# Designing an antibody Fv against a bacterial peroxiredoxin

Target, a bacterial peroxiredoxin: MEKWVLQVMTGENWEHVLMMVKQNLERVDLKVVALGKAVVPLFAPGKVRQAMEEAVANGLNLEICTVSMEGAGLSGAELPKGATAQPGLVAISEARQQGYTYFVVA

Starting antibody Fv: VH: EVQLVESGGGLVQPGGSLRLSCAASGFTLSFFGMSWVRQAPGKGLEWVASIIEGVDMTDYADSVKGRFTISADTSKNTAYLQMNSLRAEDTAVYYCARISDYGFALDLWGQGTLVTVSS VL: DIQMTQSPSSLSASVGDRVTITCRASQDISDLLAWYQQKPGKAPKLLIYSADDLESGVPSRFSGSGSGTDFTLTISSLQPEDFATYYCQQTKGNVGTFGQGTKVEIK

Here is the predicted structure of the unmutated complex.
């Protein structure tokens, strides 16, 4: 089974990332690391948060960069259900050590 | 203000040792990574060593492996390069640079510190 | 180790010229490539990360392209402050090797 870690950054089109997750979650061991401005929609009611919580319930590993949360004024905010938080570089480095292929989705 | 400041360079005899320091301010070093990159006079950039303390990763260029040791002290927000068994070809300006979570690019650099290895 | 080969090693250009610098990796590095600018006596400065993403504060006349093994840095209209040496770096491996550099000089 292929292993992918997708990095989602500020200005990124969440619609594209959500499509990649929907198309690949059952066939790929999939991690998503959100950082930059991409963290913000995950902390507001809406389509992105709902879709990602559903994906996590179906096996997605969602990690949110604590450095980006601090920059957005979200320190201590409640995470999406089933998500974890740590520095983005640490999350990506752990995934690479575990054999995940790293993709930057701008 | 986000910055890196190197120190500890100087003149040393072949076979000698030096310890370089890279002090980080304005960000937490352990949330990122750190690289040492050197540049011999009139030459290009050469990666020397990297540390990502959050995942216990260190790695070295073959040319320095066994002689140099990279480390970090998170309580001082400072990275170090211990250089032993120095050789003339180690003469260079040594930069410390932050490894970012944007494609592992080096997004922040210090001013550099000169190491001269000469008889 | 992944070898990075830059071309050309130097070039002469005039203000306003379009400048193209290439970088080739010895193996597939996907899009994990960075570009740096260095002026004499100064530390390098990040321009481009992940092959084509512009670092904050870098002028839009700089652009990057490529994936796999072949990469290009383009300066669409060279300015006086762009005379410098440019380096590529692969960031796929733990050993982040640099190209040998391209010096851009005034004609």
């Amino acid at each position: 089974m292929e292993k992918w870690v997708l990095q989602v950054m500020t200005g990124e089109n969440w619609e594209h990332v959500l499509m990649m997750v929907k198309q690949n979650l059952e066939r790929v061991d999939l991690k998503v690391v959100a950082l930059g401005k991409a963290v913000v929609p995950l902390f507001a009611p809406g389509k992105v948060r709902q879709a990602m919580e559903e994906a996590v319930a179906n096996g997605l590993n969602l990690e949110i960069c604590t450095v980006s949360m601090e920059g957005a004024g979200l320190s201590g905010a409640e995470l999406p259900k089933g998500a974890t938080a740590q520095p983005g570089l640490v999350a990506i480095s752990e995934a690479r050590q575990q054999g995940y292929t790293y993709f930057v989705v701008a | 203000e986000v910055q890196l400041v190197e120190s500890g360079g100087g003149l040393v005899q072949p076979g000698g040792s030096l310890r370089l320091s890279c002090a980080a301010s304005g960000f937490t070093l352990s949330f990122f990574g750190m690289s040492w990159v050197r540049q011999a006079p009139g030459k290009g950039l050469e990666w020397v060593a990297s540390i990502i303390e959050g995942v216990d990763m260190t790695d070295y260029a073959d040319s320095v492996k066994g002689r140099f040791t990279i480390s970090a002290d998170t309580s001082k927000n400072t990275a170090y390069l211990q250089m032993n068994s120095l050789r003339a070809e180690d003469t260079a300006v040594y930069y410390c640079a932050r490894i970012s979570d944007y494609g592992f690019a080096l997004d922040l650099w210090g001013q550099g510190t000169l190491v001269t290895v000469s008889s | 180790d992944i070898q990075m080969t830059q071309s050309p090693s130097s070039l002469s250009a005039s203000v306003g010229d379009r400048v193209t610098i290439t970088c080739r990796a010895s193996q597939d590095i996907s899009d994990l490539l960075a570009w740096y600018q260095q002026k004499p006596g100064k530390a390098p400065k990040l321009l481009i990360y992940s092959a084509d993403d512009l670092e904050s504060g870098v002028p839009s006349r700089f652009s990057g392209s490529g994936s796999g093994t072949d990469f290009t840095l383009t300066i669409s209209s060279l300015q006086p402050e762009d005379f410098a040496t440019y380096y590529c770096q692969q960031t796929k491996g733990n050993v982040g090797t640099f190209g040998q550099g391209t010096k851009v000089e005034i004609k």

The site combined a helical face (Gly88 to Gln97), neighboring strands (Gln7, Cys65, Tyr102, Val104), and nearby loop and helix residues such as Met9, Leu35, Val67 and Pro87. Binder residues are marked HC (heavy chain) or LC (light chain), and unmarked residues belong to the target. Numbering is sequential along each chain and follows no antibody scheme.

Every structure and binding outcome here was computed, not measured. Each mutant was built from and compared with the incumbent, the best design so far.

## Mutant 1

With HC Phe31Asp/Val55Thr/Asp101His and LC Gly93Phe, predicted affinity was higher, and this mutant became the incumbent.

The pose shifted. In CDR-H3, HC Asp101 had touched Leu35 and Leu89 and made backbone hydrogen bonds to Gln7 and target Tyr102. The histidine instead lay against Cys65, Val67, Pro87, Gly88 and Leu89, hydrogen-bonding to the Leu89 backbone and, through its own backbone, to that of Gly36. A ring that is both flat and polar plausibly suited this mixed surface.

In CDR-L3, LC Gly93 had only grazed Arg96. The phenylalanine covered Leu89, Ile92, Ser93, Arg96 and target Tyr102, the patch previously held by HC Phe104, which now met Gln7, Met9, Leu35 and Leu89. In CDR-H2, HC Thr55 added a hydrogen bond to Ser93 that valine's side chain could not make. In CDR-H1, HC Asp31 kept Pro87, while HC Phe32 took over Val67. No single substitution could be credited.

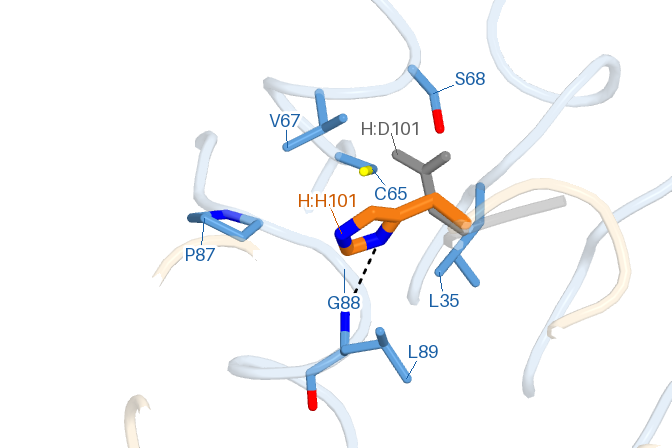
HC Asp101His near Cys65, Val67, Pro87 and Leu89, with the old binder superposed on the new pose (old side chain gray, new orange, target residues blue). Throughout, dashed lines are the polar contacts of just the one model drawn; the discussion ignores those that don't recur across predictions.

## Mutant 2

The modelled interface deteriorated sharply with HC Met57Phe/Phe104Leu and LC Phe93Ile/Asn94Ile.

HC Leu104 and LC Ile93 only brushed surfaces that the phenylalanines had covered, suggesting that hydrophobicity could not replace a ring's reach. In CDR-H2, HC Phe57 loosened methionine's contact with Ser93. LC Ile94, replacing a residue with no stable contact, added only glancing ones.

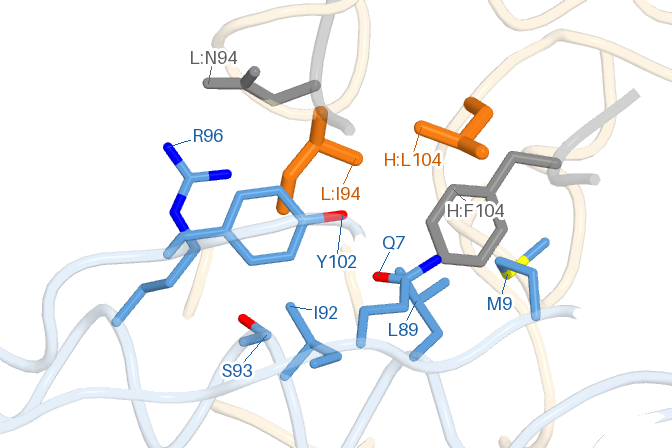
HC Phe104Leu and LC Asn94Ile near Gln7, Met9, Leu89, Ser93 and Arg96.

## Mutant 3

HC His101Asn with LC Phe93Gly was computed to be unfavorable.

The asparagine still touched Cys65 and Val67 and hydrogen-bonded to the backbones of Gly88 and Leu89, but lost Pro87 and the bond to Gly36. LC Gly93 left the helical patch largely uncovered, although HC Phe104 gained Ile92. Either ring's removal could have explained the decline.

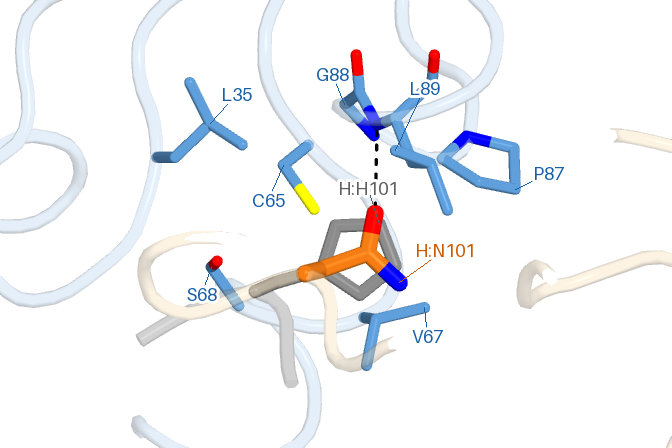
HC His101Asn near Cys65, Val67, Gly88 and Leu89.

## Mutant 4

Predicted affinity was much lower for HC His101Tyr with LC Leu32Phe/Tyr49Leu/Phe93Val.

The mutant could not be placed reliably on the target. Tyrosine may have been too long for the histidine's niche, and valine too short for the helical patch. The other substitutions altered LC Leu32, which had rested on Val104 from CDR-L1, and framework LC Tyr49, which had skimmed Lys37.

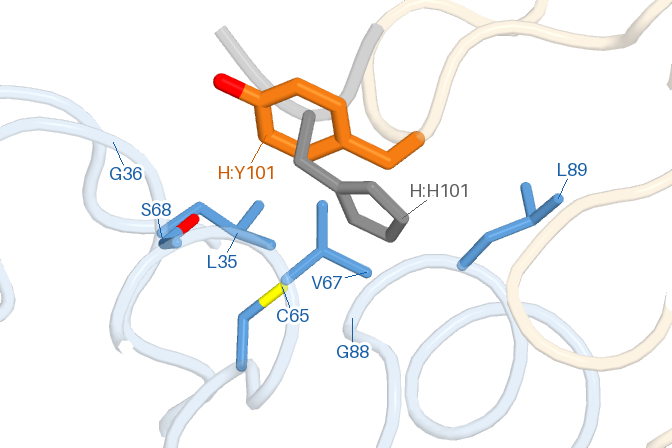
HC His101Tyr near Gly36, Cys65, Val67 and Leu89.

## Mutant 5

HC Phe104Ile with LC Leu32Ile proved strongly unfavorable in the computation.

No trustworthy pose emerged. Both substitutions introduced branching next to the backbone, which may have fitted poorly where the phenylalanine had reached Met9 and Leu35 and the leucine had met Val104.

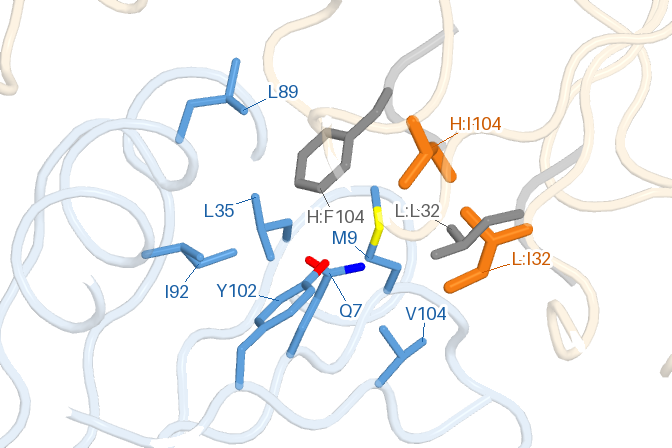
HC Phe104Ile and LC Leu32Ile near Met9, Leu35 and Val104, with the mutant superposed on the incumbent's pose.

## Mutant 6

HC Thr55Ser/Phe104Val made the modelled interface deteriorate markedly.

The serine kept threonine's hydrogen bonds and added another to Gln97, but lost Val90 and Glu94. HC Val104 scarcely reached Gln7 and gave up Met9, Leu35 and Leu89. The extra polar bond apparently could not repay the lost packing.

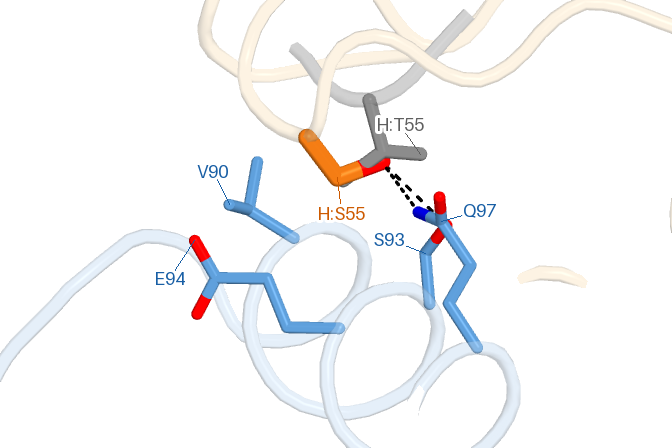
HC Thr55Ser near Val90, Ser93, Glu94 and Gln97.

## Mutant 7

The modelled interface improved with HC Gly54Ala and LC Val95Thr, and both were carried forward.

In CDR-H2, the glycine had hardly reached Val90. Alanine's methyl group settled against it, while HC Thr55 relinquished that contact. LC position 95, in CDR-L3, had no consistent target contact before or after. The small nonpolar addition was the more visible explanation, though it was not tested alone.

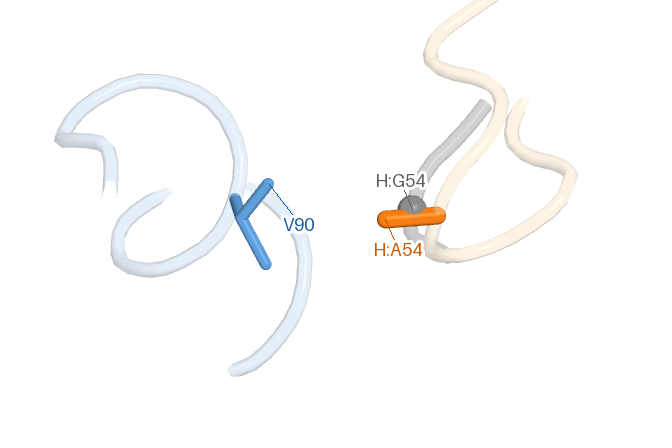
HC Gly54Ala beside Val90.

## Mutant 8

For HC Glu53Pro with LC Lys92Leu, predicted affinity was higher, making this the new incumbent.

Neither position, in CDR-H2 and CDR-L3 respectively, made lasting contact with the target before or after, so the contacts did not explain the gain. Proline restricts backbone motion and might have steadied its loop, but that remained conjecture.

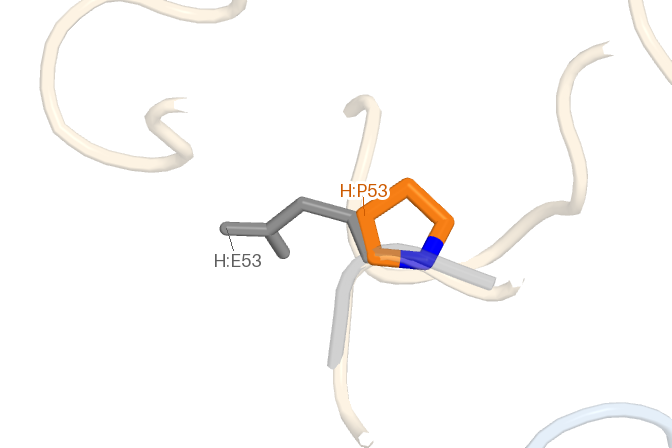
HC Glu53Pro, with no target residue close enough to draw.

## Mutant 9

HC Phe104Tyr with LC Phe93Ile gave a lower predicted affinity.

The tyrosine retained the phenylalanine's partners and added a hydrogen bond to Gln7. LC Ile93 held Leu89, Ile92 and target Tyr102 but lost Ser93 and Arg96, and HC Met57 lost Gln97. Reduced coverage of the helix was a plausible cause, although partly burying the new hydroxyl could also have carried a cost.

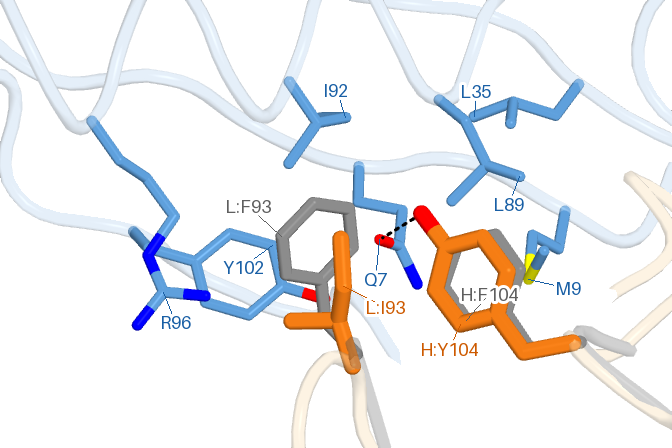
HC Phe104Tyr and LC Phe93Ile near Gln7, Leu89, Ile92, Arg96 and target Tyr102.

## Mutant 10

The computation found HC Ile52Trp/Gly103Trp highly unfavorable.

In CDR-H2, the isoleucine had fitted against Leu89 and Ser93, while the CDR-H3 glycine had lain just within reach of Met9. The mutant's placement was uncertain, perhaps because the large indole rings crowded the interface or distorted the loops.

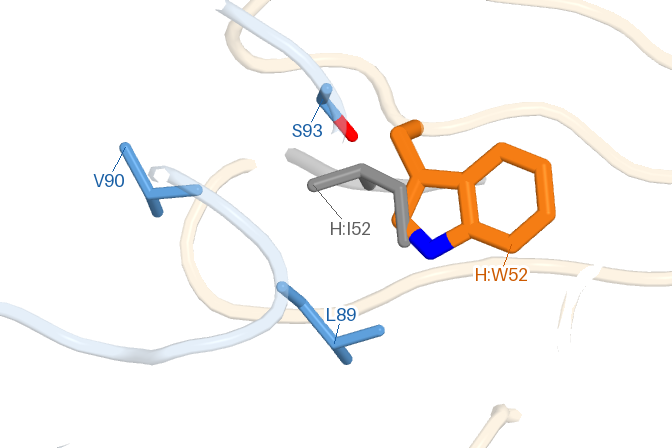
HC Ile52Trp near Leu89, Val90 and Ser93.

## Mutant 11

With HC Gly33Ile/Thr55Glu, predicted affinity was far lower.

Again there was no dependable pose. Isoleucine added bulk in CDR-H1 where glycine had sat near Leu89. Glutamate replaced the short hydroxyl side chain bonded to Ser93 and could have brought a negative charge close to Glu94. Crowding and repulsion were both possible causes.

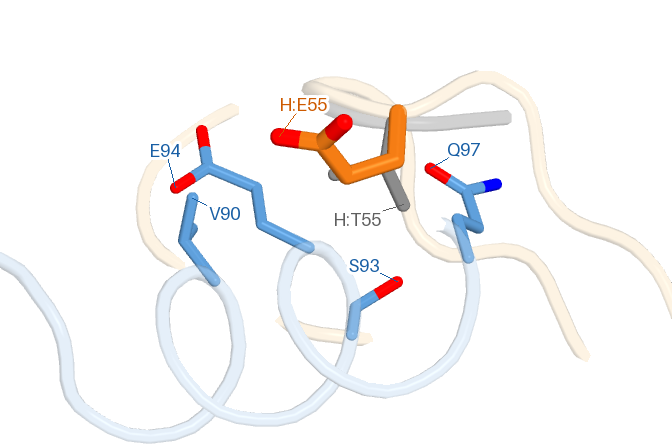
HC Thr55Glu near Ser93, Glu94 and Gln97, with the mutant superposed on the incumbent's pose.

## Mutant 12

A large deterioration of the modelled interface followed HC Gly103Val with LC Phe93Ala.

HC Val103 lost even glycine's slight contact with Met9. LC Ala93 retained only target Tyr102, adding a backbone hydrogen bond to it. HC Asp59 gained a salt bridge with Arg96, but binder contacts with Val67, Pro87 and Val90 were rearranged or lost. Since mutant 3 had lost the same ring at a smaller cost, the valine may have contributed by straining CDR-H3.

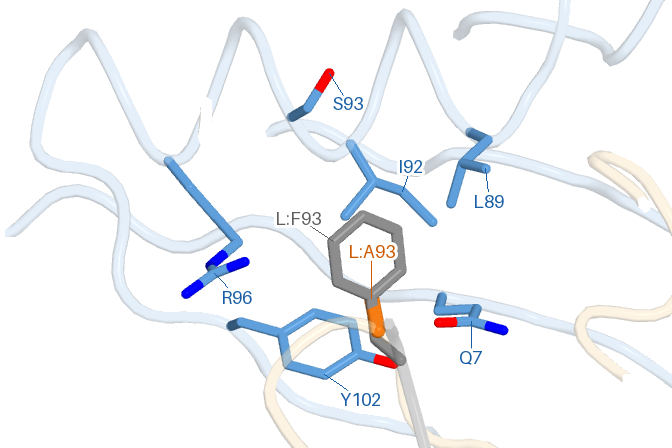
LC Phe93Ala near Leu89, Ile92, Arg96 and target Tyr102.

## Mutant 13

HC Ser30Asp/Phe104Val with LC Ser30Pro/Phe93Asn was computed to be very unfavorable.

HC Val104 kept only Met9, and LC Asn93 only Arg96. In CDR-L1, the proline made firmer contact than serine with Val104 and Ala106, while HC Asp30 in CDR-H1 remained marginal to Val90. Gains at the edge seemingly could not offset the loss of both central rings.

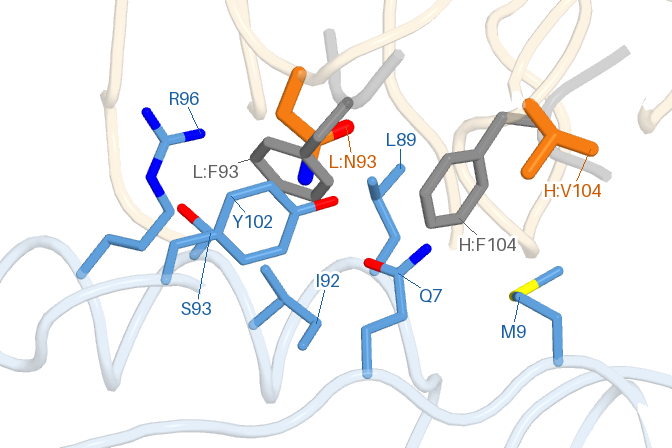
LC Phe93Asn and HC Phe104Val near Met9, Leu89, Ile92 and Arg96.

## Mutant 14

Predicted affinity was lower after HC Met57Gly/His101Asn.

Glycine all but abandoned methionine's contacts with Ser93 and Gln97. The asparagine again bonded to the Gly88 and Leu89 backbones while losing Gly36 and Pro87, and HC Tyr102 and LC Asp53 lost their packing against Lys37. As in mutant 3, asparagine appeared to be only a partial mimic of histidine, though its effect was not isolated.

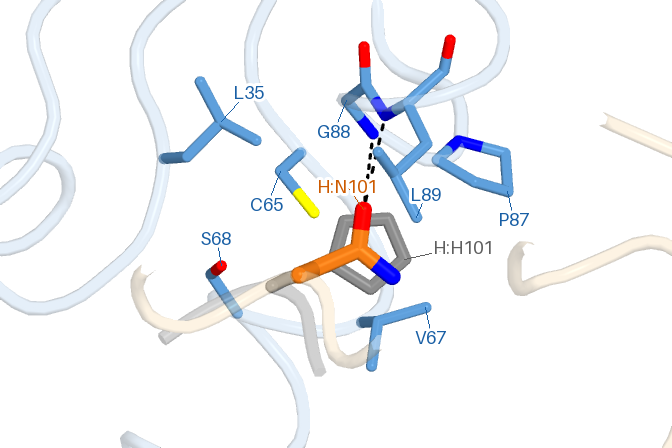
HC His101Asn near Cys65, Val67, Pro87, Gly88 and Leu89.

## Mutant 15

The modelled interface deteriorated greatly with HC His101Ser/Phe104Tyr.

The serine exchanged all of histidine's contacts for a hydrogen bond to Ser68. HC Tyr104 kept its position's partners and bonded to Gln7, as in mutant 9. The emptied niche beside Cys65 and Val67 was therefore the likelier source of the large loss.

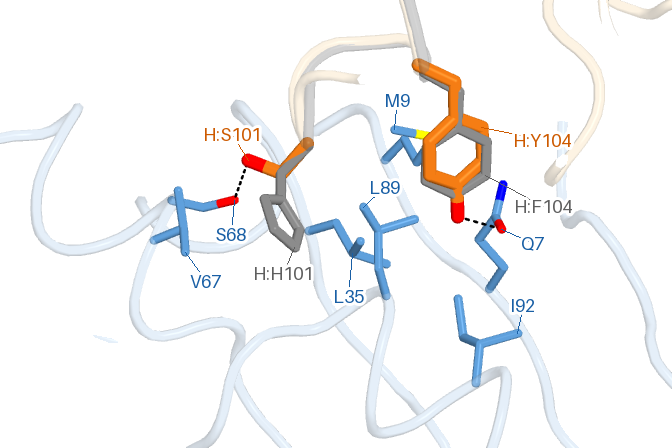
HC His101Ser and HC Phe104Tyr near Gln7, Val67, Ser68 and Leu89.

## Mutant 16

HC Phe32Tyr/Gly33Arg/His101Asn/Phe104Leu left predicted affinity much lower.

No pose could be assigned with confidence. The substitutions added a hydroxyl to the ring touching Val67, put a long charged side chain near hydrophobic Leu89, and removed the histidine and phenylalanine rings from CDR-H3. Their effects could not be separated.

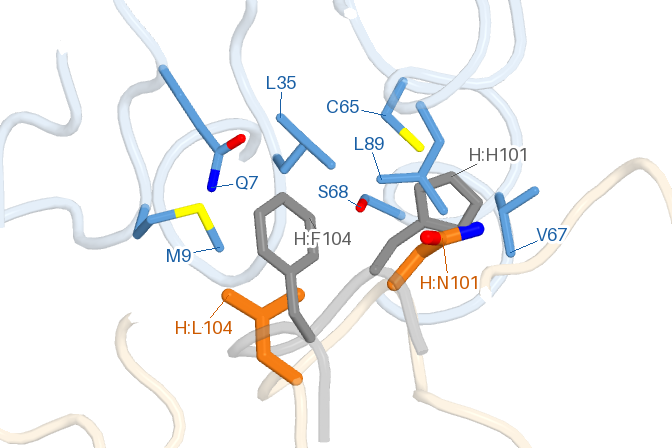
HC His101Asn and HC Phe104Leu near Met9, Leu35, Cys65, Val67 and Leu89.

## The final design

Mutant 8 was the best overall, with a confidently modelled interface and a predicted affinity far above the starting design's. It carried HC Phe31Asp/Glu53Pro/Gly54Ala/Val55Thr/Asp101His and LC Lys92Leu/Gly93Phe/Val95Thr.

Final sequence: VH: EVQLVESGGGLVQPGGSLRLSCAASGFTLSDFGMSWVRQAPGKGLEWVASIIPATDMTDYADSVKGRFTISADTSKNTAYLQMNSLRAEDTAVYYCARISHYGFALDLWGQGTLVTVSS VL: DIQMTQSPSSLSASVGDRVTITCRASQDISDLLAWYQQKPGKAPKLLIYSADDLESGVPSRFSGSGSGTDFTLTISSLQPEDFATYYCQQTLFNTGTFGQGTKVEIK

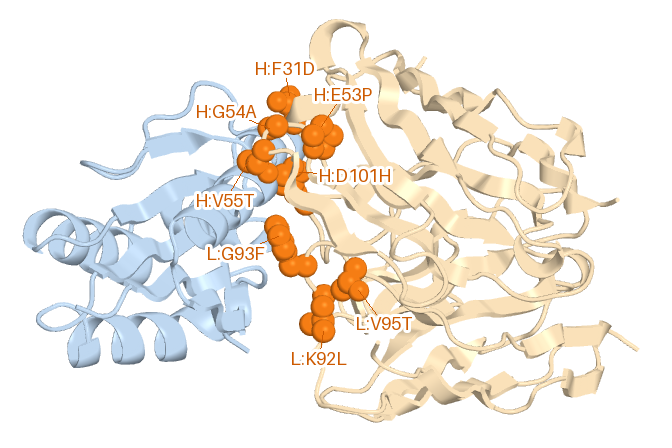
The final complex, with the target pale blue, the binder pale orange, and side chains that differ from the start as orange spheres.

## What the target wants from a binder

The predictions favored three rings converging on Leu89. Histidine at HC 101 combined packing around Cys65, Val67 and Pro87 with hydrogen bonds to the target backbone. Phenylalanine at HC 104 reached Met9 and Leu35, and phenylalanine at LC 93 spanned Ile92, Ser93, Arg96 and target Tyr102. Every mutant that replaced one of these fared worse, although each carried other substitutions too.

Along the helix, the favored design used modest CDR-H2 side chains: HC Ile52 against Leu89, HC Ala54 against Val90, the HC Thr55 hydroxyl for Ser93, and HC Met57 beside Gln97. At the rim, HC Phe32 met Val67, HC Tyr102 met Gly36, Lys37 and Ser68, LC Leu32 met Val104, and LC Asp53 formed a salt bridge with Lys37.

The predictions argued against shrinking the central rings, enlarging HC Gly33, Ile52 or Gly103, and placing an acid at HC 55, with the caveat that these changes were tested only in combinations. Added hydrogen bonds and salt bridges did not rescue mutants that had given up central packing.